# Fitting an antibody to a lipoyl-binding domain

How does a binder cover greasy side chains when charged ones lie right beside them? Burying hydrocarbon is favorable, but taking water away from a charge has a cost. Our site, on a lipoyl-binding domain-containing protein from Sphingomonadaceae, poses this problem, with valines and a methionine among glutamates and a lysine.

The target sequence: MSSTEIRVPDGIADEETEIVVANWLVDEGDHVDADDVVCELMVTKVTFEVPAPASGVLQQRASVEDIVAVGDLLGVIVAE

The starting antibody Fv: VH: EVQLVESGGGLVKPGGSLKLSCTASGFTFSEEFMSWVRQTPEKRLEWVAFILAKGLRQYYPDTVKGRFTISRDNAENTLYLQMSSLKSEDTAIYYCARDPGSYLDYWGLGTTLTVSS VL: DIQMTQSPSSLSASLGGRVTITCKASQDISDELAWYQHKPGKGPRLLIHYASRLQPGIPSRFSGSGSGRDYSFSISNLEPEDVATYYCLQNEDQYSFGAGTKLELK

All structures and binding effects here are computed rather than measured, so they may be mistaken. H: and L: mark the antibody's heavy and light chains, each numbered sequentially, and target residues have no prefix. Each design is compared with the baseline, the best design so far.

## 1. H:Lys54 to Leu

What happens when this CDR-H2 lysine becomes leucine?

Result: Predicted affinity rises sharply, giving a new baseline. Both residues rest against Glu65 and hydrogen-bond to it through their backbone, and H:Arg57 now adds a bond to the Glu65 backbone. The lysine formed no salt bridge, so leucine probably keeps the useful packing without the cost of shielding a charge from water.

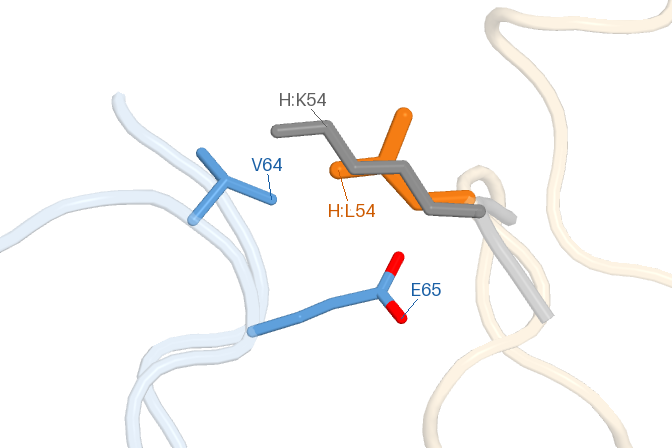
H:Lys54 to Leu near Val64 and Glu65, with the old side chain gray, the new one orange and target residues blue. The close-ups each come from a single predicted structure, whose polar contacts are dashed; the text goes by what most predictions agree on, which may be fewer bonds.

## 2. H:Leu52 to Asn, H:Arg57 to Leu

What if CDR-H2 trades leucine for an amide and arginine for leucine?

Result: The pair is predicted to be very damaging. In the baseline, H:Leu52 lies against Ala22, Met42 and Glu65, while H:Arg57 covers Val20, Glu65 and Ile67. The variant has no reliable pose. Asparagine may suit that largely greasy patch poorly, but either change could be responsible.

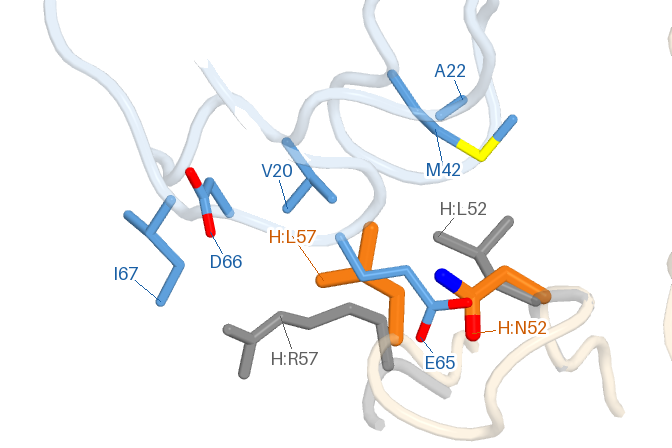
H:Leu52 to Asn and H:Arg57 to Leu, overlaid on the baseline pose near Val20, Ala22, Met42, Glu65 and Ile67.

## 3. H:Glu32 to Asp, H:Leu54 to Lys

Suppose we shorten a CDR-H1 acid and restore the lysine?

Result: This is a poorer predicted binder. Neither acid makes steady contact. H:Lys54 keeps its backbone bond to Glu65 but lacks leucine's packing, and the pose shifts. That agrees with design 1, although H:Asp32 may contribute.

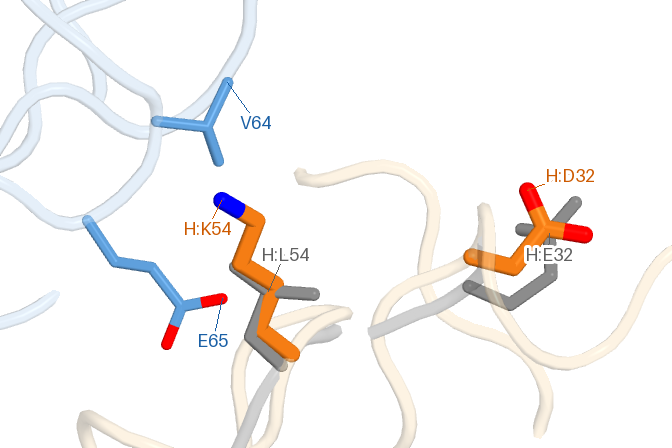
H:Leu54 to Lys and H:Glu32 to Asp, shown with Val64 and Glu65.

## 4. H:Leu56 to Pro, L:Asp93 to Asn

How do a proline in CDR-H2 and a neutral amide in CDR-L3 fare?

Result: Together they are expected to hurt badly. The baseline's H:Leu56 touches Glu65 and bonds to it through the backbone, while L:Asp93 meets Val46. No dependable pose emerges for the variant. Proline has no backbone NH to donate, which makes it the likelier, though unproven, cause.

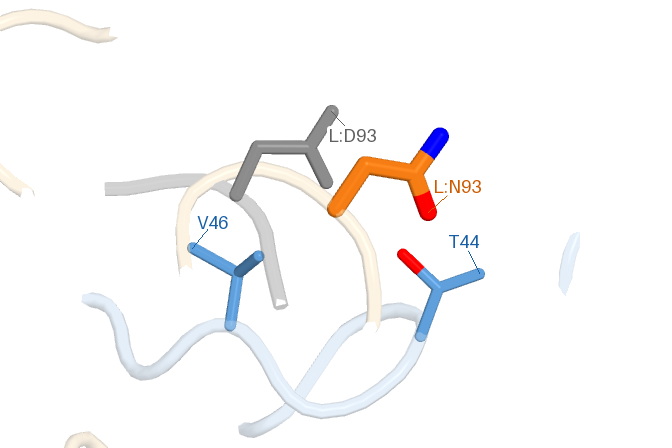
L:Asp93 to Asn near Thr44 and Val46.

## 5. L:Glu92 to Phe, L:Gln94 to Asp

What do a ring and a relocated acid do in CDR-L3?

Result: Predicted affinity falls. Phenylalanine only grazes Val46, as glutamate did. L:Gln94 brushed Thr44, Lys45 and Val46, whereas aspartate brushes only Lys45 and forms no salt bridge. Such faint contacts do not explain the loss well.

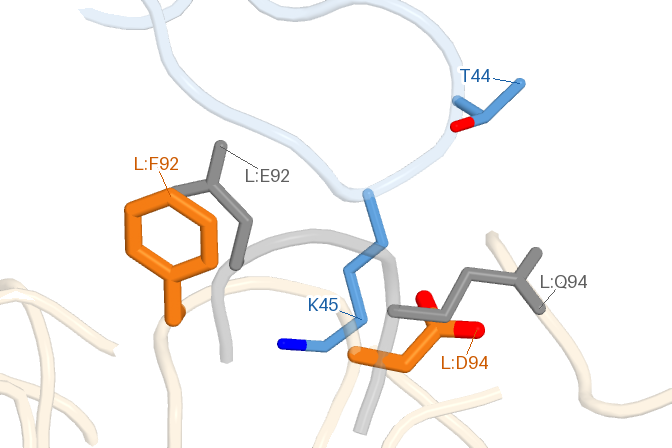
L:Glu92 to Phe and L:Gln94 to Asp, shown with Thr44 and Lys45.

## 6. H:Tyr59 to Asn, H:Asp99 to Thr

What follows when two neighbors of Lys45 become small and neutral?

Result: The combination is predicted to diminish binding greatly. H:Tyr59 in CDR-H2 lay across Met42, Thr44 and Lys45, and H:Asp99 in CDR-H3 formed a salt bridge with Lys45. The variant cannot be placed with confidence, plausibly because a ring and a countercharge vanish together.

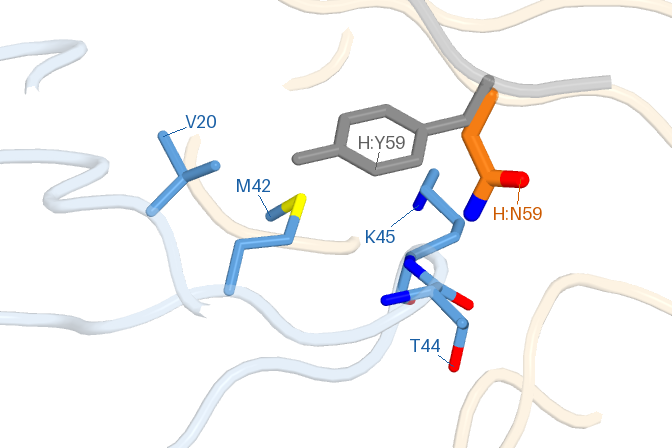
H:Tyr59 to Asn, overlaid on the baseline pose near Met42, Thr44 and Lys45.

## 7. H:Phe33 to Tyr, H:Ala53 to Ile

What about adding a hydroxyl in CDR-H1 and bulk in CDR-H2?

Result: This is a better predicted binder and becomes the baseline. Tyrosine keeps the contact with Ala22, reaches Asn23 and hydrogen-bonds to Glu40. Isoleucine retains the backbone bond to Glu65 and adds packing against Asn23 and Val64, and H:Leu54 now meets Val64 too. These gains apparently outweigh lost contacts of H:Tyr59 with Lys45 and L:Asp93 with Val46, though we cannot divide the credit.

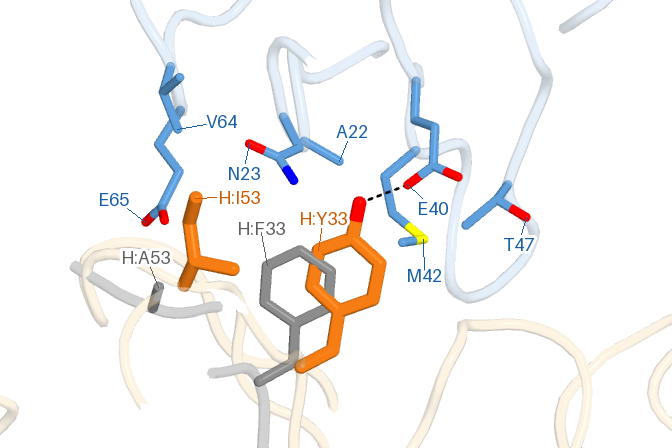
H:Phe33 to Tyr and H:Ala53 to Ile near Ala22, Asn23, Glu40, Val64 and Glu65.

## 8. H:Phe50 to Val

How does a smaller hydrophobic residue do at the base of CDR-H2?

Result: Predicted affinity falls steeply. Phenylalanine spans Met42 and Lys45, but valine reaches only Lys45. A new backbone bond from H:Gly101 to Thr47 does not compensate. The position seems to need enough bulk to cover the methionine.

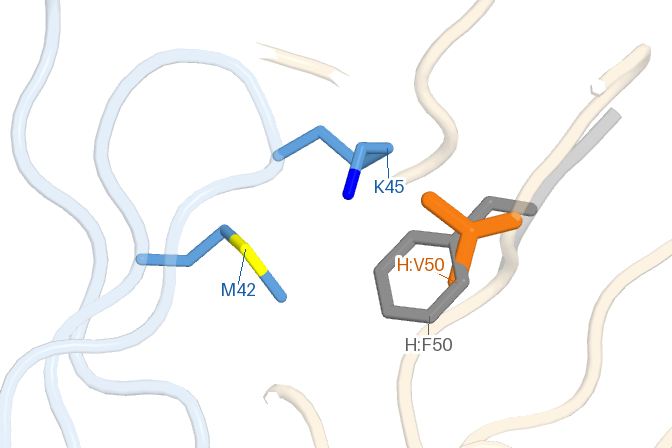
H:Phe50 to Val beside Met42 and Lys45.

## 9. H:Tyr33 to Met, H:Tyr59 to Leu

What if two tyrosines give way to aliphatic side chains?

Result: This is a much poorer predicted binder. H:Met33 touches Met42 but gives up Ala22, Asn23 and the Glu40 hydrogen bond. H:Leu59 meets Lys45 instead of Met42 and Thr44. Greasiness alone appears insufficient for at least one of these positions.

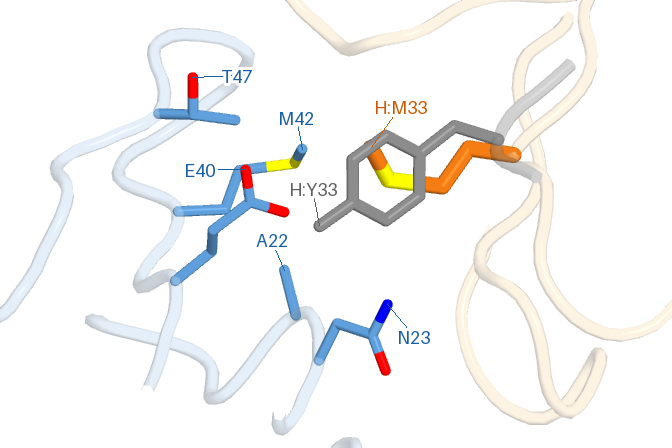
H:Tyr33 to Met near Ala22, Asn23, Glu40 and Met42.

## 10. H:Gly55 to Ala, L:Tyr95 to Asp

What comes of a methyl in CDR-H2 and an acid facing Lys45?

Result: The pair is expected to hurt. L:Asp95 still lies against Lys45, replacing tyrosine's hydrogen bond with a salt bridge. However, H:Ala55 loses glycine's backbone bond to Glu65, and H:Tyr33 loses Asn23. The turn may need glycine's flexibility, though the acid could also carry a cost.

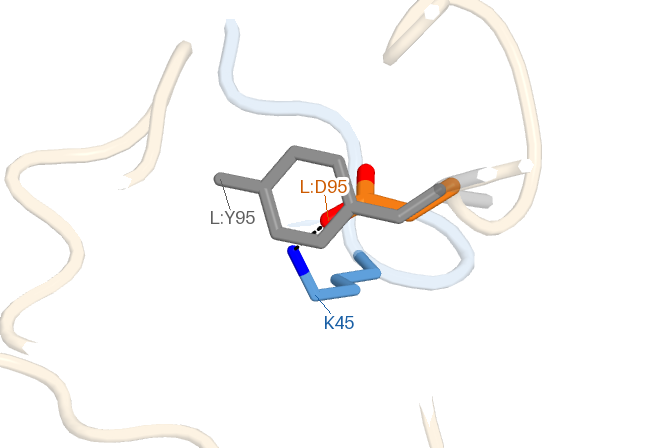
L:Tyr95 to Asp beside Lys45.

## 11. H:Arg57 to Phe

How does an aromatic ring compare with this CDR-H2 arginine?

Result: The change is predicted to be advantageous, and we carry it forward. Phenylalanine keeps the packing against Val20, Glu65 and Ile67 and its own backbone bond to Glu65, giving up arginine's additional bond to the Glu65 backbone. H:Tyr59 regains Lys45. Perhaps the bulky guanidinium group fits awkwardly beside valine and isoleucine.

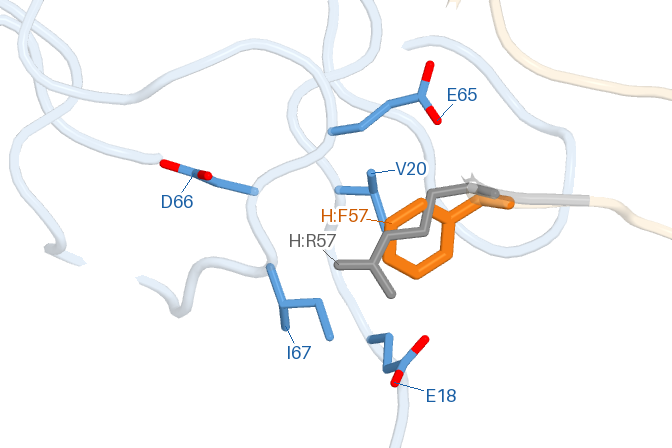
H:Arg57 to Phe near Val20, Glu65 and Ile67.

## 12. H:Pro100 to Lys, L:Tyr95 to Val

Suppose CDR-H3 gains a lysine while CDR-L3 loses a ring?

Result: Together they are predicted to boost binding, and both join the baseline. H:Pro100 only skimmed Glu40, and the lysine has no steady contact. L:Val95 lies against Lys45 without tyrosine's hydrogen bond, but L:Asn91 now bonds to both the side chain and backbone of Lys45, and H:Tyr33 reaches Met42. The gain may be indirect, and neither change is isolated.

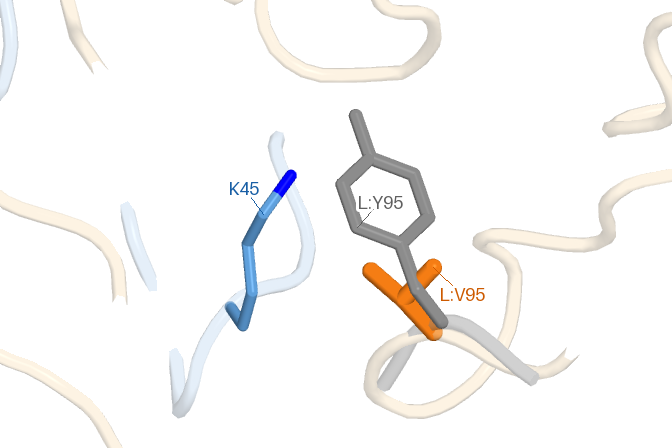
L:Tyr95 to Val beside Lys45.

## 13. H:Gly101 to Asn

What does an amide do in place of this CDR-H3 glycine?

Result: It is predicted to diminish binding. Glycine hardly touched Lys45 and Thr47, whereas asparagine rests on Thr47 and hydrogen-bonds to Glu40. Yet H:Tyr33 loses Met42, H:Leu52 loses Val20, and L:Asn91 loses its bond to the Lys45 backbone. The local gain seems to unsettle the wider fit.

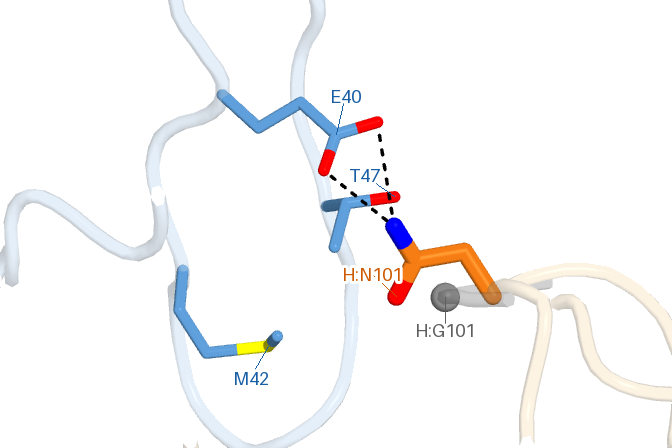
H:Gly101 to Asn near Glu40, Met42 and Thr47.

## 14. H:Tyr33 to Ser, H:Gly101 to Thr

What if both positions carry small hydroxyl side chains?

Result: Predicted affinity falls a long way. Serine keeps none of tyrosine's contacts, probably being too short. Threonine settles against Thr47, but the H:Leu52 contact with Val20 and the L:Asn91 bond to the Lys45 backbone disappear again. Both changes may contribute.

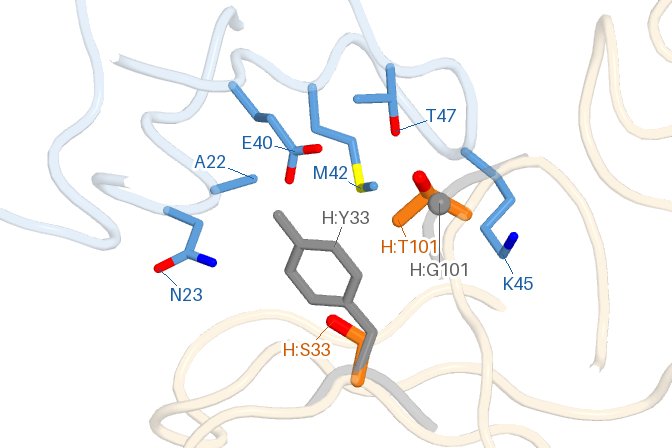
H:Tyr33 to Ser and H:Gly101 to Thr near Ala22, Asn23, Glu40, Met42 and Thr47.

## 15. H:Phe57 to Lys

How does lysine fare where arginine once sat?

Result: It is predicted to be tolerated, with essentially no difference, and the baseline keeps phenylalanine. Lysine makes the same contacts with Val20, Glu65 and Ile67, though H:Leu52 loses Val20. Its hydrocarbon stem presumably stands in for the ring, so positive charge alone cannot explain arginine's weaker showing.

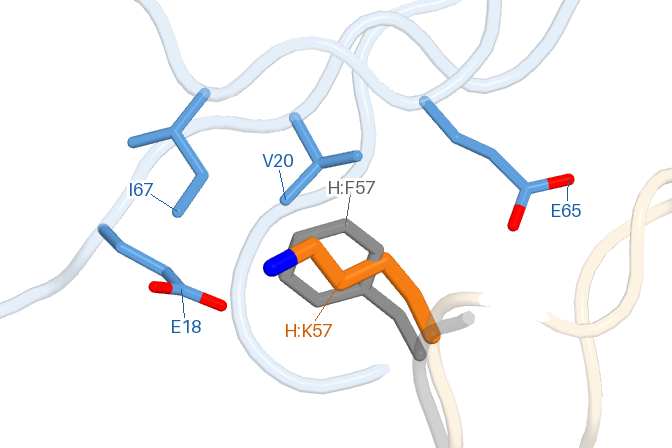
H:Phe57 to Lys near Val20, Glu65 and Ile67.

## 16. H:Asp99 to Thr

What does this change from design 6 do alone?

Result: It is predicted to be damaging. The salt bridge to Lys45 disappears, and threonine finds no steady partner. H:Tyr60 and L:Gln94 pick up hydrogen bonds to Lys45, while H:Phe50 loses it, L:Asn91 loses its backbone, and H:Tyr33 loses Met42. Neutral partners appear to be an incomplete substitute for a countercharge.

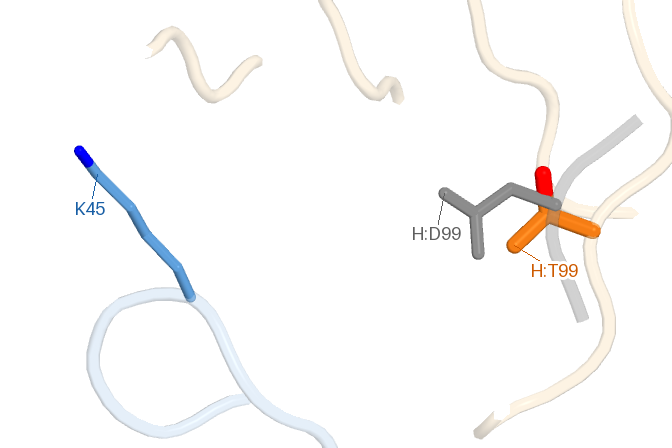
H:Asp99 to Thr beside Lys45.

## 17. H:Tyr33 to Gly, L:Asn91 to Asp

What happens if we remove the ring and offer Lys45 another acid?

Result: The pair is expected to hurt severely. L:Asp91 exchanges two hydrogen bonds to Lys45 for a salt bridge, while glycine abandons Ala22, Asn23, Glu40 and Met42. The missing tyrosine is the likelier cause, though the acid is untested alone.

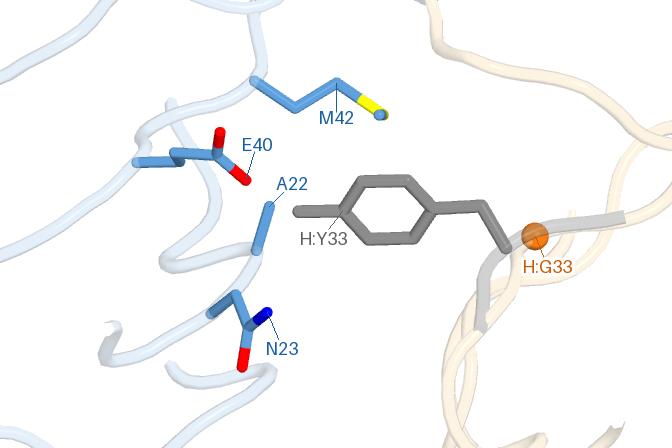
H:Tyr33 to Gly near Ala22, Asn23, Glu40 and Met42.

## 18. H:Ile53 to Val, H:Gly101 to Arg

What about trimming isoleucine while putting a long cation in CDR-H3?

Result: This is a poorer predicted binder. Valine keeps Asn23 and the Glu65 backbone-mediated bond but falls short of Val64. Arginine only brushes Met42, Lys45 and Thr47. L:Gln94 gains Lys45, while H:Tyr33, H:Phe50 and H:Leu52 each lose a contact. Shorter reach and crowding could both matter.

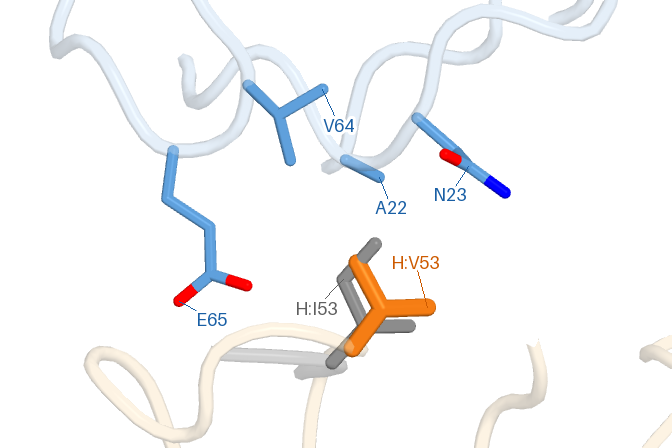
H:Ile53 to Val near Asn23, Val64 and Glu65.

## What does this target want?

Design 12 is the best overall, a far better predicted binder than the start, with a confidently modelled interface. It carries H:Phe33 to Tyr, H:Ala53 to Ile, H:Lys54 to Leu, H:Arg57 to Phe, H:Pro100 to Lys and L:Tyr95 to Val.

Its sequence: VH: EVQLVESGGGLVKPGGSLKLSCTASGFTFSEEYMSWVRQTPEKRLEWVAFILILGLFQYYPDTVKGRFTISRDNAENTLYLQMSSLKSEDTAIYYCARDKGSYLDYWGLGTTLTVSS VL: DIQMTQSPSSLSASLGGRVTITCKASQDISDELAWYQHKPGKGPRLLIHYASRLQPGIPSRFSGSGSGRDYSFSISNLEPEDVATYYCLQNEDQVSFGAGTKLELK

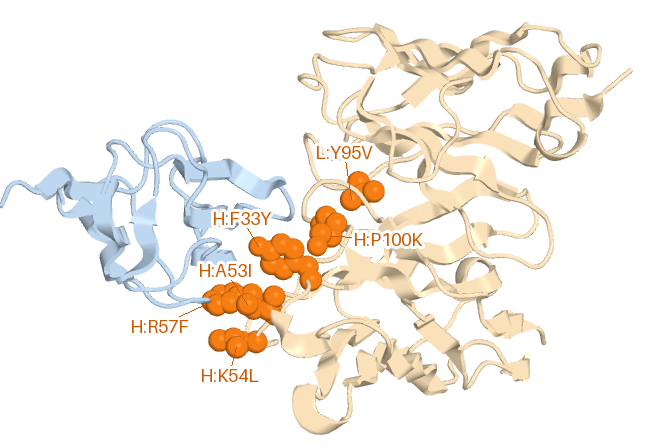
The final complex, with the target pale blue, the binder pale orange and side chains that differ from the start as orange spheres.

The predictions favor holding Glu65 with the backbone of H:Ile53 through H:Phe57, including H:Gly55, while hydrophobic side chains at H:52, H:53 and H:54 cover Val20, Ala22, Met42 and Val64. At H:57, phenylalanine or lysine suits Val20 and Ile67.

Around Met42 they favor aromatic rings: H:Phe50, H:Tyr59 and H:Tyr33, which also bonds to Glu40. For Lys45 they favor an acid at H:99, hydrogen bonds from L:Asn91, and packing from H:Trp47, H:Phe50, H:Tyr59 and L:Val95.

They disfavor shrinking those rings, neutralizing H:Asp99, returning lysine to H:54 or adding a side chain at H:101. On the weaker evidence of paired changes, avoid proline at H:56 and a polar residue at H:52, and do not count on extra acids near Lys45.